# Editing a minibinder against deoxycytidine triphosphate deaminase

The binder covered a surface of deoxycytidine triphosphate deaminase made of short stretches of strand and surrounding loops, where acidic and basic side chains lay among aromatic and small nonpolar ones. All structures and binding effects described here were computed, and none was measured.

Target sequence: MSVLSDKTIARLCNGDLPMIEPFFAESIKHAEDGHRIASYGVSSYGYDLRAAGEFKLFKGVPEGQAVDYKNITEDMFETVVGDKIIIPPHGFILTRSVEYVRIPRNVLALCIGKSTIARVGINCLCTPIEPEWEGHITFEFHNTLDQPNTFYANEGVLQLVFIEGDEPCITSYADRGGKYQGQGANIVLPKV

Starting binder sequence: MSRRGRRRFRDDDEMERYLRRRLRRFARRFRRGGYRNPREALEDFYYEVFGRYRLDDRDLQIMALKFKDYFPRFFSYEELLDFFRRRAR

Predicted starting complex, target first:
Amino acid sequence: MSVLSDKTIARLCNGDLPMIEPFFAESIKHAEDGHRIASYGVSSYGYDLRAAGEFKLFKGVPEGQAVDYKNITEDMFETVVGDKIIIPPHGFILTRSVEYVRIPRNVLALCIGKSTIARVGINCLCTPIEPEWEGHITFEFHNTLDQPNTFYANEGVLQLVFIEGDEPCITSYADRGGKYQGQGANIVLPKV
Amino acid sequence: MSRRGRRRFRDDDEMERYLRRRLRRFARRFRRGGYRNPREALEDFYYEVFGRYRLDDRDLQIMALKFKDYFPRFFSYEELLDFFRRRAR
């Protein structure tokens, strides 16, 4: 059982069904105009994913009602499209990875928040990505501050770490026909 | 040639799959030196999609987002969207 290195990650992204696409075989630390960004791309033992430039900002439900994950609708969110979003105090956003991922049957992927994002008081909510899952990853971020917080698209906001299993699993995510399999570029709301 | 030959994407999933395949090819060609600059890749991308599909403003937004996914270092989202809107009228 081992954590996949930059060499193995790059090998798995070479070919017609890459584990990560688009794939950057190096750590990208600068934007087009030369200013520094939170890095994305391959690292020594992981891959830093970018947030896409579309965000769903939670706006709430009518006064006197509670949020219910069994009854989530698009009108509870404001869609923001662009190179950044200002997350209001204590605000919650959904976004999706730029990258489409395809997790091999013998691999479990862990989502880890990046230090730069955490240091400004933005929580990253992380769940594992199971063998043979594929799609754009849904990201969930919470601004813990009582101040507005800037969140940029196309910068590294979350890191994947890949763990090779001890042996092939009997039942993968694809075998179960999981409800989030094959997520496209739209931000997917909770399903029951 | 015929305006009647273009259709809309059936849904966002069809569009996403189509754009991902096309942009992978354009990005590969760009890395191999097949374009003199990123604007040539952008023009090639736009006219390939526009030549096949009828596009509304949401489609143009998606195209801007997806192009930036594959060519993150050359244009802002606003520059891409303005480029597409001006050509789509």
């Amino acid at each position: 059982m081992s954590v996949l290195s930059d060499k193995t990650i790059a090998r798995l992204c070479n070919g017609d069904l890459p584990m990560i696409e688009p794939f950057f075989a190096e750590s990208i630390k600068h934007a087009e105009d030369g200013h520094r960004i939170a890095s994305y791309g391959v690292s020594s033992y992981g891959y830093d994913l970018r947030a896409a430039g579309e965000f769903k900002l939670f706006k709430g439900v009518p006064e006197g009602q509670a949020v219910d994950y069994k009854n989530i609708t698009e009108d509870m969110f404001e869609t923001v499209v662009g190179d950044k979003i200002i997350i209001p105090p204590h605000g919650f956003i959904l976004t999706r990875s730029v990258e489409y991922v395809r997790i091999p049957r013998n691999v479990l992927a862990l989502c880890i928040g990046k230090s730069t994002i955490a240091r400004v008081g933005i929580n990253c909510l992380c769940t594992p990505i199971e063998p043979e899952w594929e799609g754009h990853i849904t990201f969930e971020f919470h601004n813990t501050l009582d101040q507005p917080n800037t969140f940029y698209a196309n910068e590294g906001v979350l890191q994947l770490v890949f763990i090779e299993g001890d042996e092939p699993c009997i039942t993968s995510y694809a075998d179960r026909g999981g409800k989030y399999q094959g997520q496209g570029a739209n931000i997917v709301l909770p399903k029951v | 040639m015929s305006r009647r030959g273009r259709r809309r994407f059936r849904d966002d999933d069809e569009m996403e799959r189509y754009l991902r395949r096309r942009l992978r090819r354009f990005a590969r060609r760009f890395r191999r030196g097949g374009y003199r600059n990123p604007r040539e890749a952008l023009e090639d991308f736009y006219y390939e999609v526009f030549g096949r599909y009828r596009l509304d403003d949401r489609d143009l937004q998606i195209m801007a987002l997806k192009f930036k996914d594959y060519f993150p270092r050359f244009f802002s989202y606003e520059e891409l969207l303005d480029f597409f809107r001006r050509r789509a009228r």

In the starting model, the binder's first helix faced target Glu21, Tyr100, His136 and Asn186. Its third helix ran across target Arg50, Glu54 and Arg96, while the following loop and fourth helix reached target Phe24, Glu32 and Val81. Every edit was made in the binder, and each mutant was compared with the running best, initially the starting design.

## Glu78Met

Glu78Met left predicted binding about the same and was not kept. Both side chains only grazed target Asp83 from the fourth helix, so removing a negative charge there seemed to matter little. Elsewhere, binder Arg20 lost its salt bridge to target Glu21.

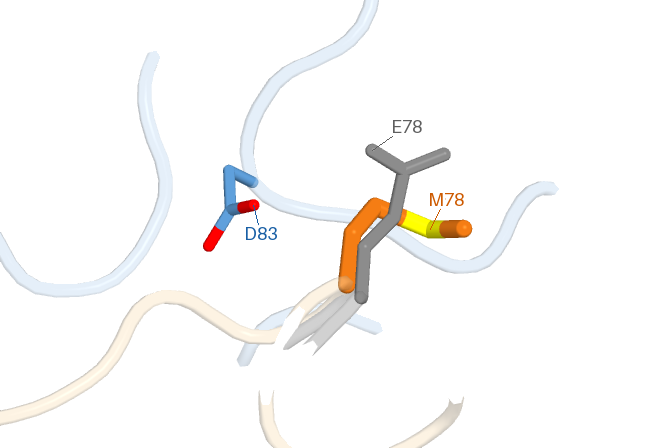
Glu78Met beside target Asp83, with the old side chain in gray, the new one in orange and target residues in blue. These views use one predicted model apiece and draw its polar contacts as dashes; the description keeps to bonds found in a majority of the models.

## Lys66Glu and Pro72Asn

Together, Lys66Glu and Pro72Asn were predicted to impair binding severely and were discarded. The mutant could not be placed reliably on the target. Binder Lys66, in the third helix, had sat near the like-charged target Arg96, so glutamate might have seemed suitable. Binder Pro72 had rested against target Phe24 and Arg50, and losing its rigid, nonpolar ring may have loosened the loop, though neither edit was tested alone.

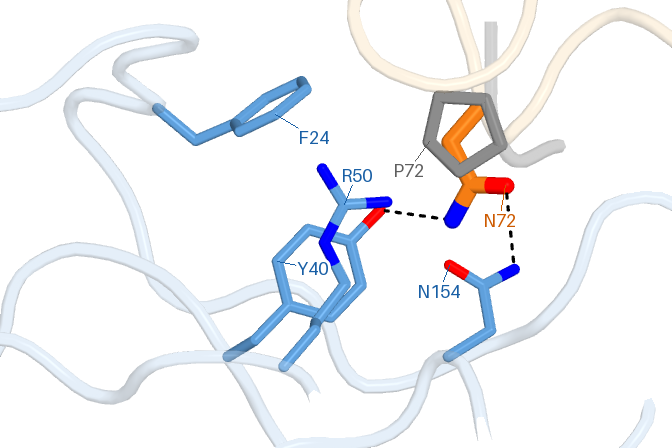
Pro72Asn with target Phe24, Tyr40, Arg50 and Asn154.

## Arg24Gln and Lys68Gln

With Arg24Gln and Lys68Gln, the binder was less likely to bind, by the model, and the pair was dropped. Binder Arg24 and Lys68 had formed salt bridges with target Glu21 and Glu32, respectively. Gln24 instead hydrogen-bonded to the backbone of target Gly15 and touched Pro18, while Gln68 found no lasting partner. Binder Arg73 gained a salt bridge to target Glu26, but binder Asp12 and Arg58 lost their links to target Asn186 and Glu54. Neutral amides probably suited these acidic partners less well, although the cost could not be divided between the edits.

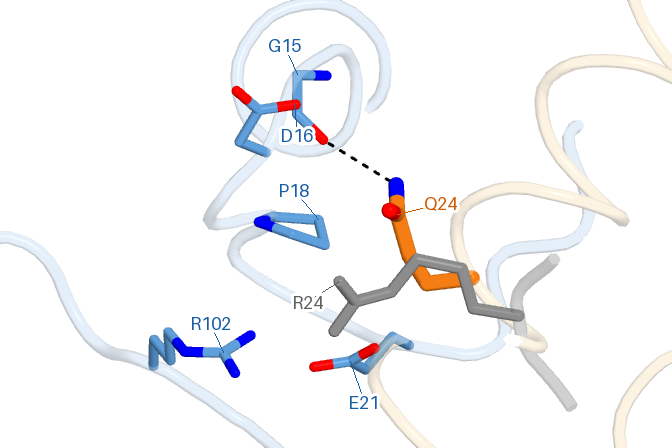
Arg24Gln with target Gly15, Asp16, Pro18, Glu21 and Arg102.

## Tyr70Phe

Predicted binding was essentially unchanged by Tyr70Phe, so tyrosine stayed. In the third helix, it had hydrogen-bonded to target Glu21 and lain against Pro22. Phenylalanine gave up the bond but touched both residues, suggesting that the hydroxyl was dispensable when the ring remained.

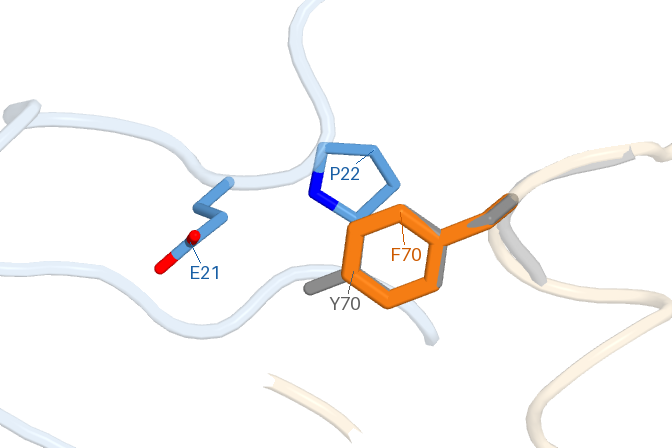
Tyr70Phe beside target Glu21 and Pro22.

## Glu16Asp

Glu16Asp was predicted to improve binding and became the running best. The shorter acid in the first helix kept the hydrogen bond to target His136 and leaned on Gly184 instead of Ala185. Binder Phe74 also gained a backbone hydrogen bond with target Glu32. Aspartate may have held the same charge in place with less flexibility to lose on binding.

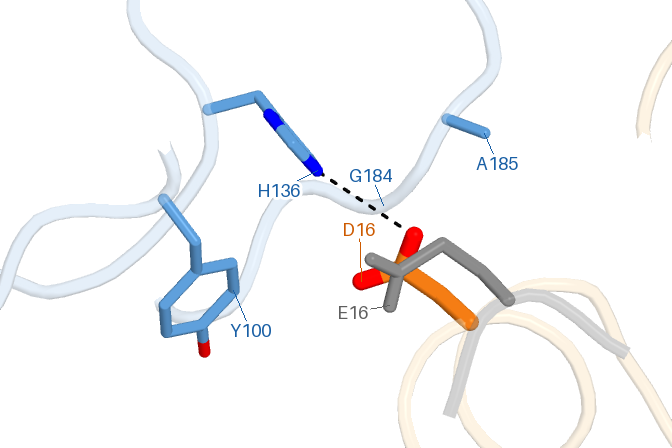
Glu16Asp with target Tyr100, His136, Gly184 and Ala185.

## Asp16Phe and Arg58Met

The combination of Asp16Phe and Arg58Met was far less likely to bind, by the model, and was rejected. No dependable bound arrangement emerged. Binder Asp16 had hydrogen-bonded to target His136, and binder Arg58, in the third helix, had formed a salt bridge with target Glu54 and a hydrogen bond with Asn186. The nonpolar replacements could supply none of these bonds, and either edit, or both, may have been responsible.

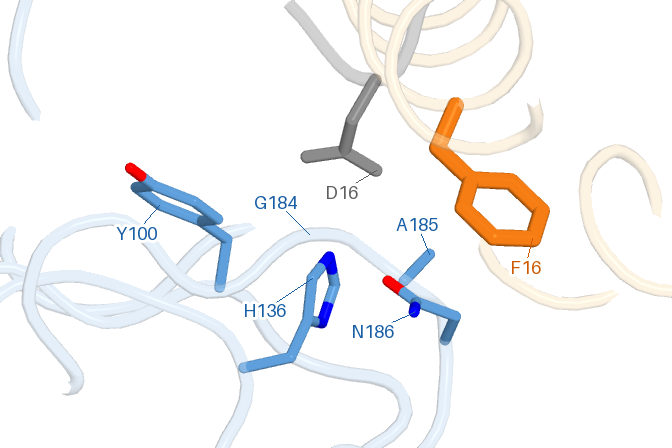
Asp16Phe with target Tyr100, His136, Gly184, Ala185 and Asn186.

## Asp12Glu

Asp12Glu made the binder more likely to bind, by the model, and joined Glu16Asp in the running best. The contacts did not explain the gain. In the first helix, aspartate had hydrogen-bonded to target Asn186, which the longer glutamate merely brushed. Binder Tyr70 gained contact with target Glu21, but binder Arg20, Arg58 and Phe74 lost polar links to target Glu21, Asn186 and Glu32, respectively.

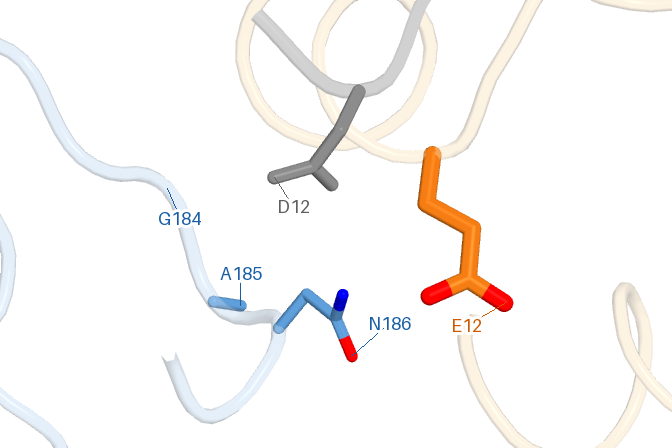
Asp12Glu beside target Gly184, Ala185 and Asn186.

## Arg24Met and Asp69Ile

A large impairment of binding was predicted for Arg24Met with Asp69Ile, and neither was retained. The model found no trustworthy position for this mutant. Binder Arg24 had lain against target Glu21. Binder Asp69, in the third helix, had made a salt bridge to target Arg96, a backbone hydrogen bond with Arg50 and contact with Val98. Isoleucine may have left Arg96 without a countercharge, but removing the positive charge at binder position 24 could also have contributed.

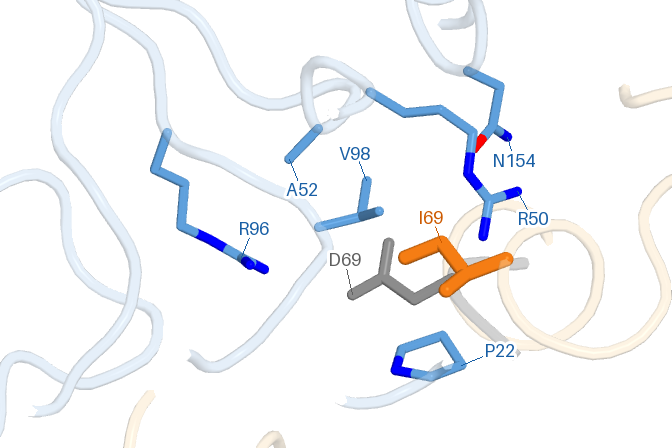
Asp69Ile with target Pro22, Arg50, Ala52, Arg96, Val98 and Asn154.

## Arg20Asn

Arg20Asn was predicted to impair binding and was set aside. Arginine had reached from the first helix to lie against target Tyr100, despite the nearby positive charge of target Arg102. Asparagine, apparently too short to do so, only skimmed target Glu21 and His136. Binder Glu12 gained contact with target Asn186, but binder Asp16 lost touch with target Gly184, and binder Lys66 lost a hydrogen bond to His136. Arginine's reach seemed to outweigh any repulsion.

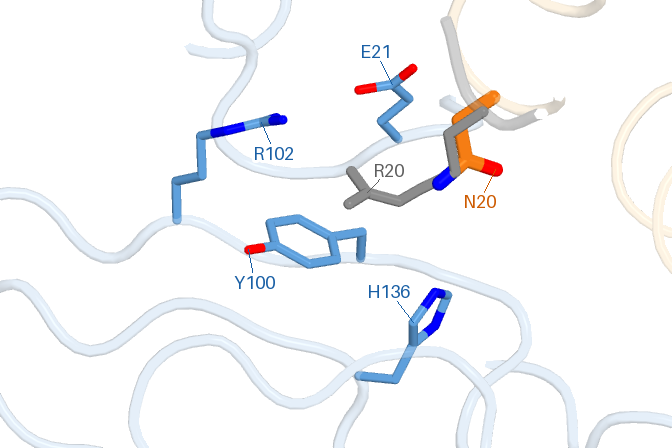
Arg20Asn with target Glu21, Tyr100, Arg102 and His136.

## Phe74Tyr

Phe74Tyr made no appreciable difference to predicted binding and was not adopted. At this loop position, tyrosine settled against target Glu32, which phenylalanine had only grazed, but its hydroxyl added no hydrogen bond to the target.

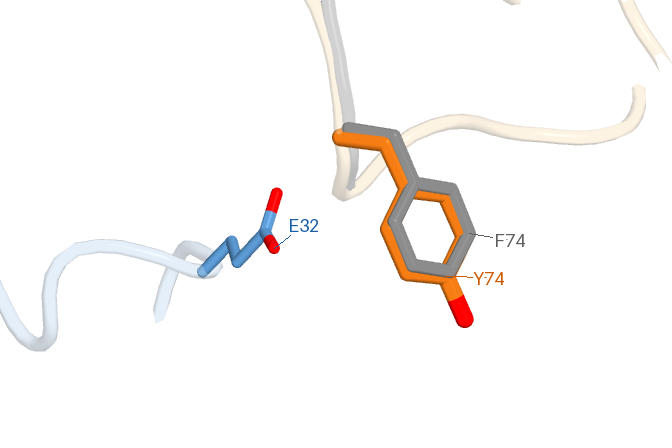
Phe74Tyr beside target Glu32.

## Arg21Glu

The Arg21Glu mutant was about as likely to bind as the running best, by the model, and was not carried forward. Neither side chain engaged the target steadily from this first-helix position, which probably explained why reversing the charge was tolerated. Binder Tyr70 lost some contact with target Glu21.

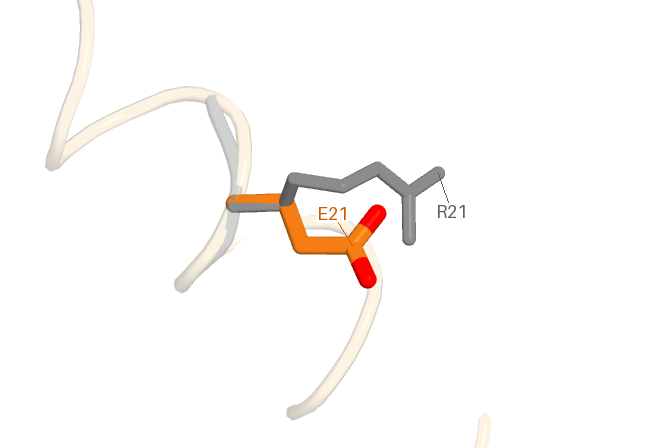
Arg21Glu in the binder, with no target residue close enough to be drawn.

## Ala27Leu and Arg73Leu

Ala27Leu and Arg73Leu together were predicted to improve binding, and both entered the running best. In the first helix, Leu27 just reached target Pro22, where alanine had made no steady contact. In the loop, Leu73 lightly touched target Ile28, His30, Glu32 and Tyr40, as arginine had. The clearer changes lay nearby: binder Arg31 hydrogen-bonded to the backbone of target Phe23, binder Lys68 regained its salt bridge to target Glu32, and binder Pro72 met target Tyr40. Binder Tyr77 lost its backbone hydrogen bond with target Asp83. The leucines may have helped seat their neighbors, but neither could be credited individually.

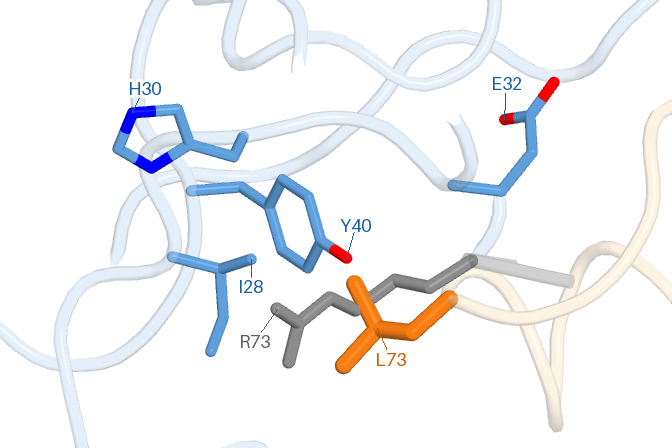
Arg73Leu with target Ile28, His30, Glu32 and Tyr40.

## Phe74Met

With Phe74Met, predicted binding held level, and phenylalanine was retained. Met74 formed a backbone hydrogen bond with target Glu32, replacing a glancing contact. Binder Leu65, Leu73 and Tyr77 gained contacts with target Glu54, Glu32 and Asp83, respectively, while the links from binder Lys68 to target Glu32 and from binder Pro72 to target Tyr40 disappeared. These shifts may have offset one another.

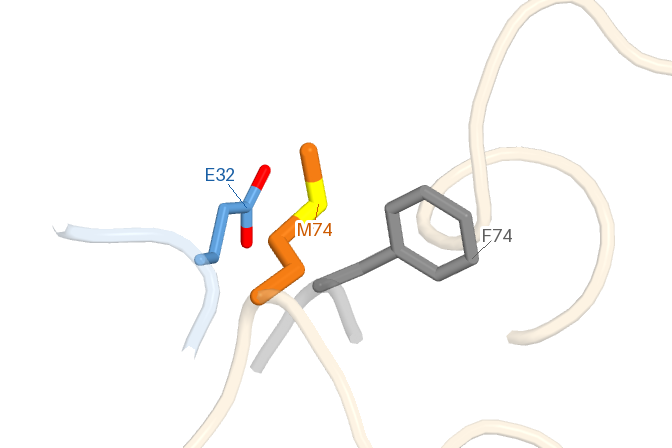
Phe74Met beside target Glu32.

## Leu23Ala and Arg89Gln

Leu23Ala with Arg89Gln neither improved nor impaired predicted binding appreciably, and the running best stood. Neither position, one in the first helix and one at the chain's end, had a steady target contact before or after. Binder Asp13 and Asp16 gained hydrogen bonds to target Asn186 and the backbone of Ala185, while binder Arg24 and Tyr70 lost some contact with target Glu21.

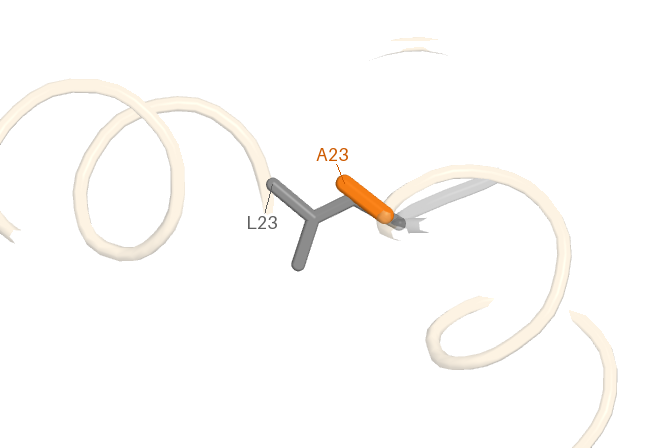
Leu23Ala in the binder, with no target residue close enough to be drawn.

## Gln61Tyr

Gln61Tyr left the binder less likely to bind, by the model, and was not kept. From the third helix, tyrosine pressed against target Val81, which glutamine had only brushed. However, binder Leu65 and Tyr77 both lost their contact with that valine, and binder Pro72 left target Tyr40. The bulky ring may have displaced better-fitting neighbors, a cost that new hydrogen bonds from binder Asp16 to target His136 and from binder Arg24 to the backbone of target Asp16 apparently did not repay.

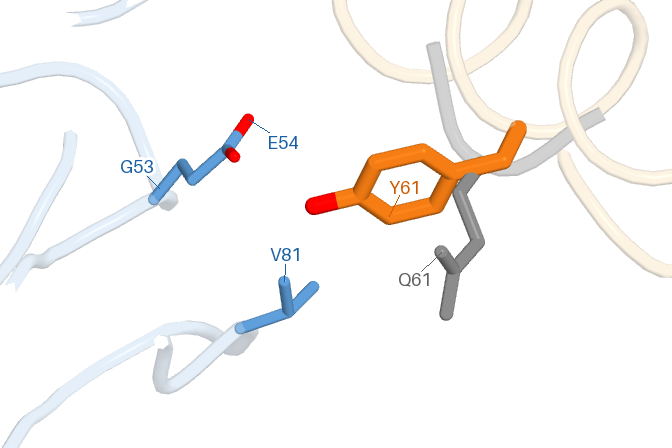
Gln61Tyr with target Gly53, Glu54 and Val81.

## The resulting design

The overall best carried Asp12Glu, Glu16Asp, Ala27Leu and Arg73Leu. It was far more likely to bind than the starting design, by the model, and its interface was predicted with confidence.

Final binder sequence: MSRRGRRRFRDEDEMDRYLRRRLRRFLRRFRRGGYRNPREALEDFYYEVFGRYRLDDRDLQIMALKFKDYFPLFFSYEELLDFFRRRAR

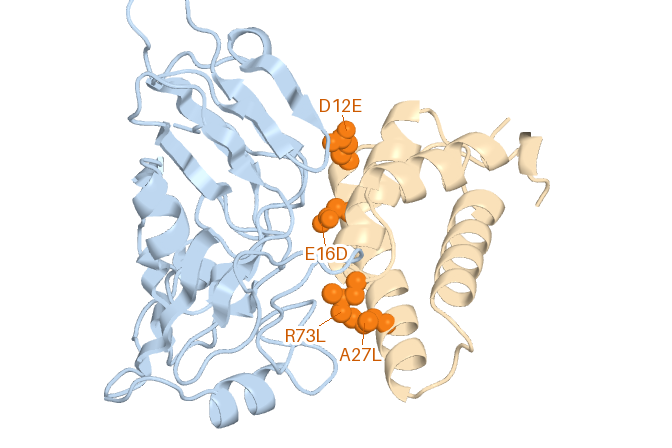
The whole final complex, with the target in pale blue, the binder in pale orange and side chains that differ from the start as orange spheres.

## What the predictions favor

The predictions favored charged binder side chains opposite the target's charges: Asp69 at target Arg96, Arg24 at target Glu21, Arg58 at target Glu54 and Lys68 at target Glu32. Mutants that neutralized these fared worse, though always through paired edits, so individual importance remained uncertain. Single edits gave firmer evidence for the short aspartate at binder position 16, near target Gly184 and Ala185, for glutamate at position 12, and for the long Arg20 against target Tyr100.

Nonpolar contacts completed the modelled interface. Binder Pro72 lay against target Phe24, Tyr40 and Arg50, binder Leu65 and Tyr77 shared target Val81, and either tyrosine or phenylalanine at binder position 70 served against target Pro22. Leucines at binder positions 27 and 73 were favored as a pair, while positions 21, 23, 74, 78 and 89 tolerated the changes tried.

The predictions argued against shortening binder Arg20, replacing Lys66 and Pro72 together, swapping the charged interface residues for neutral ones, or adding a bulky ring at position 61, where target Val81 already had partners.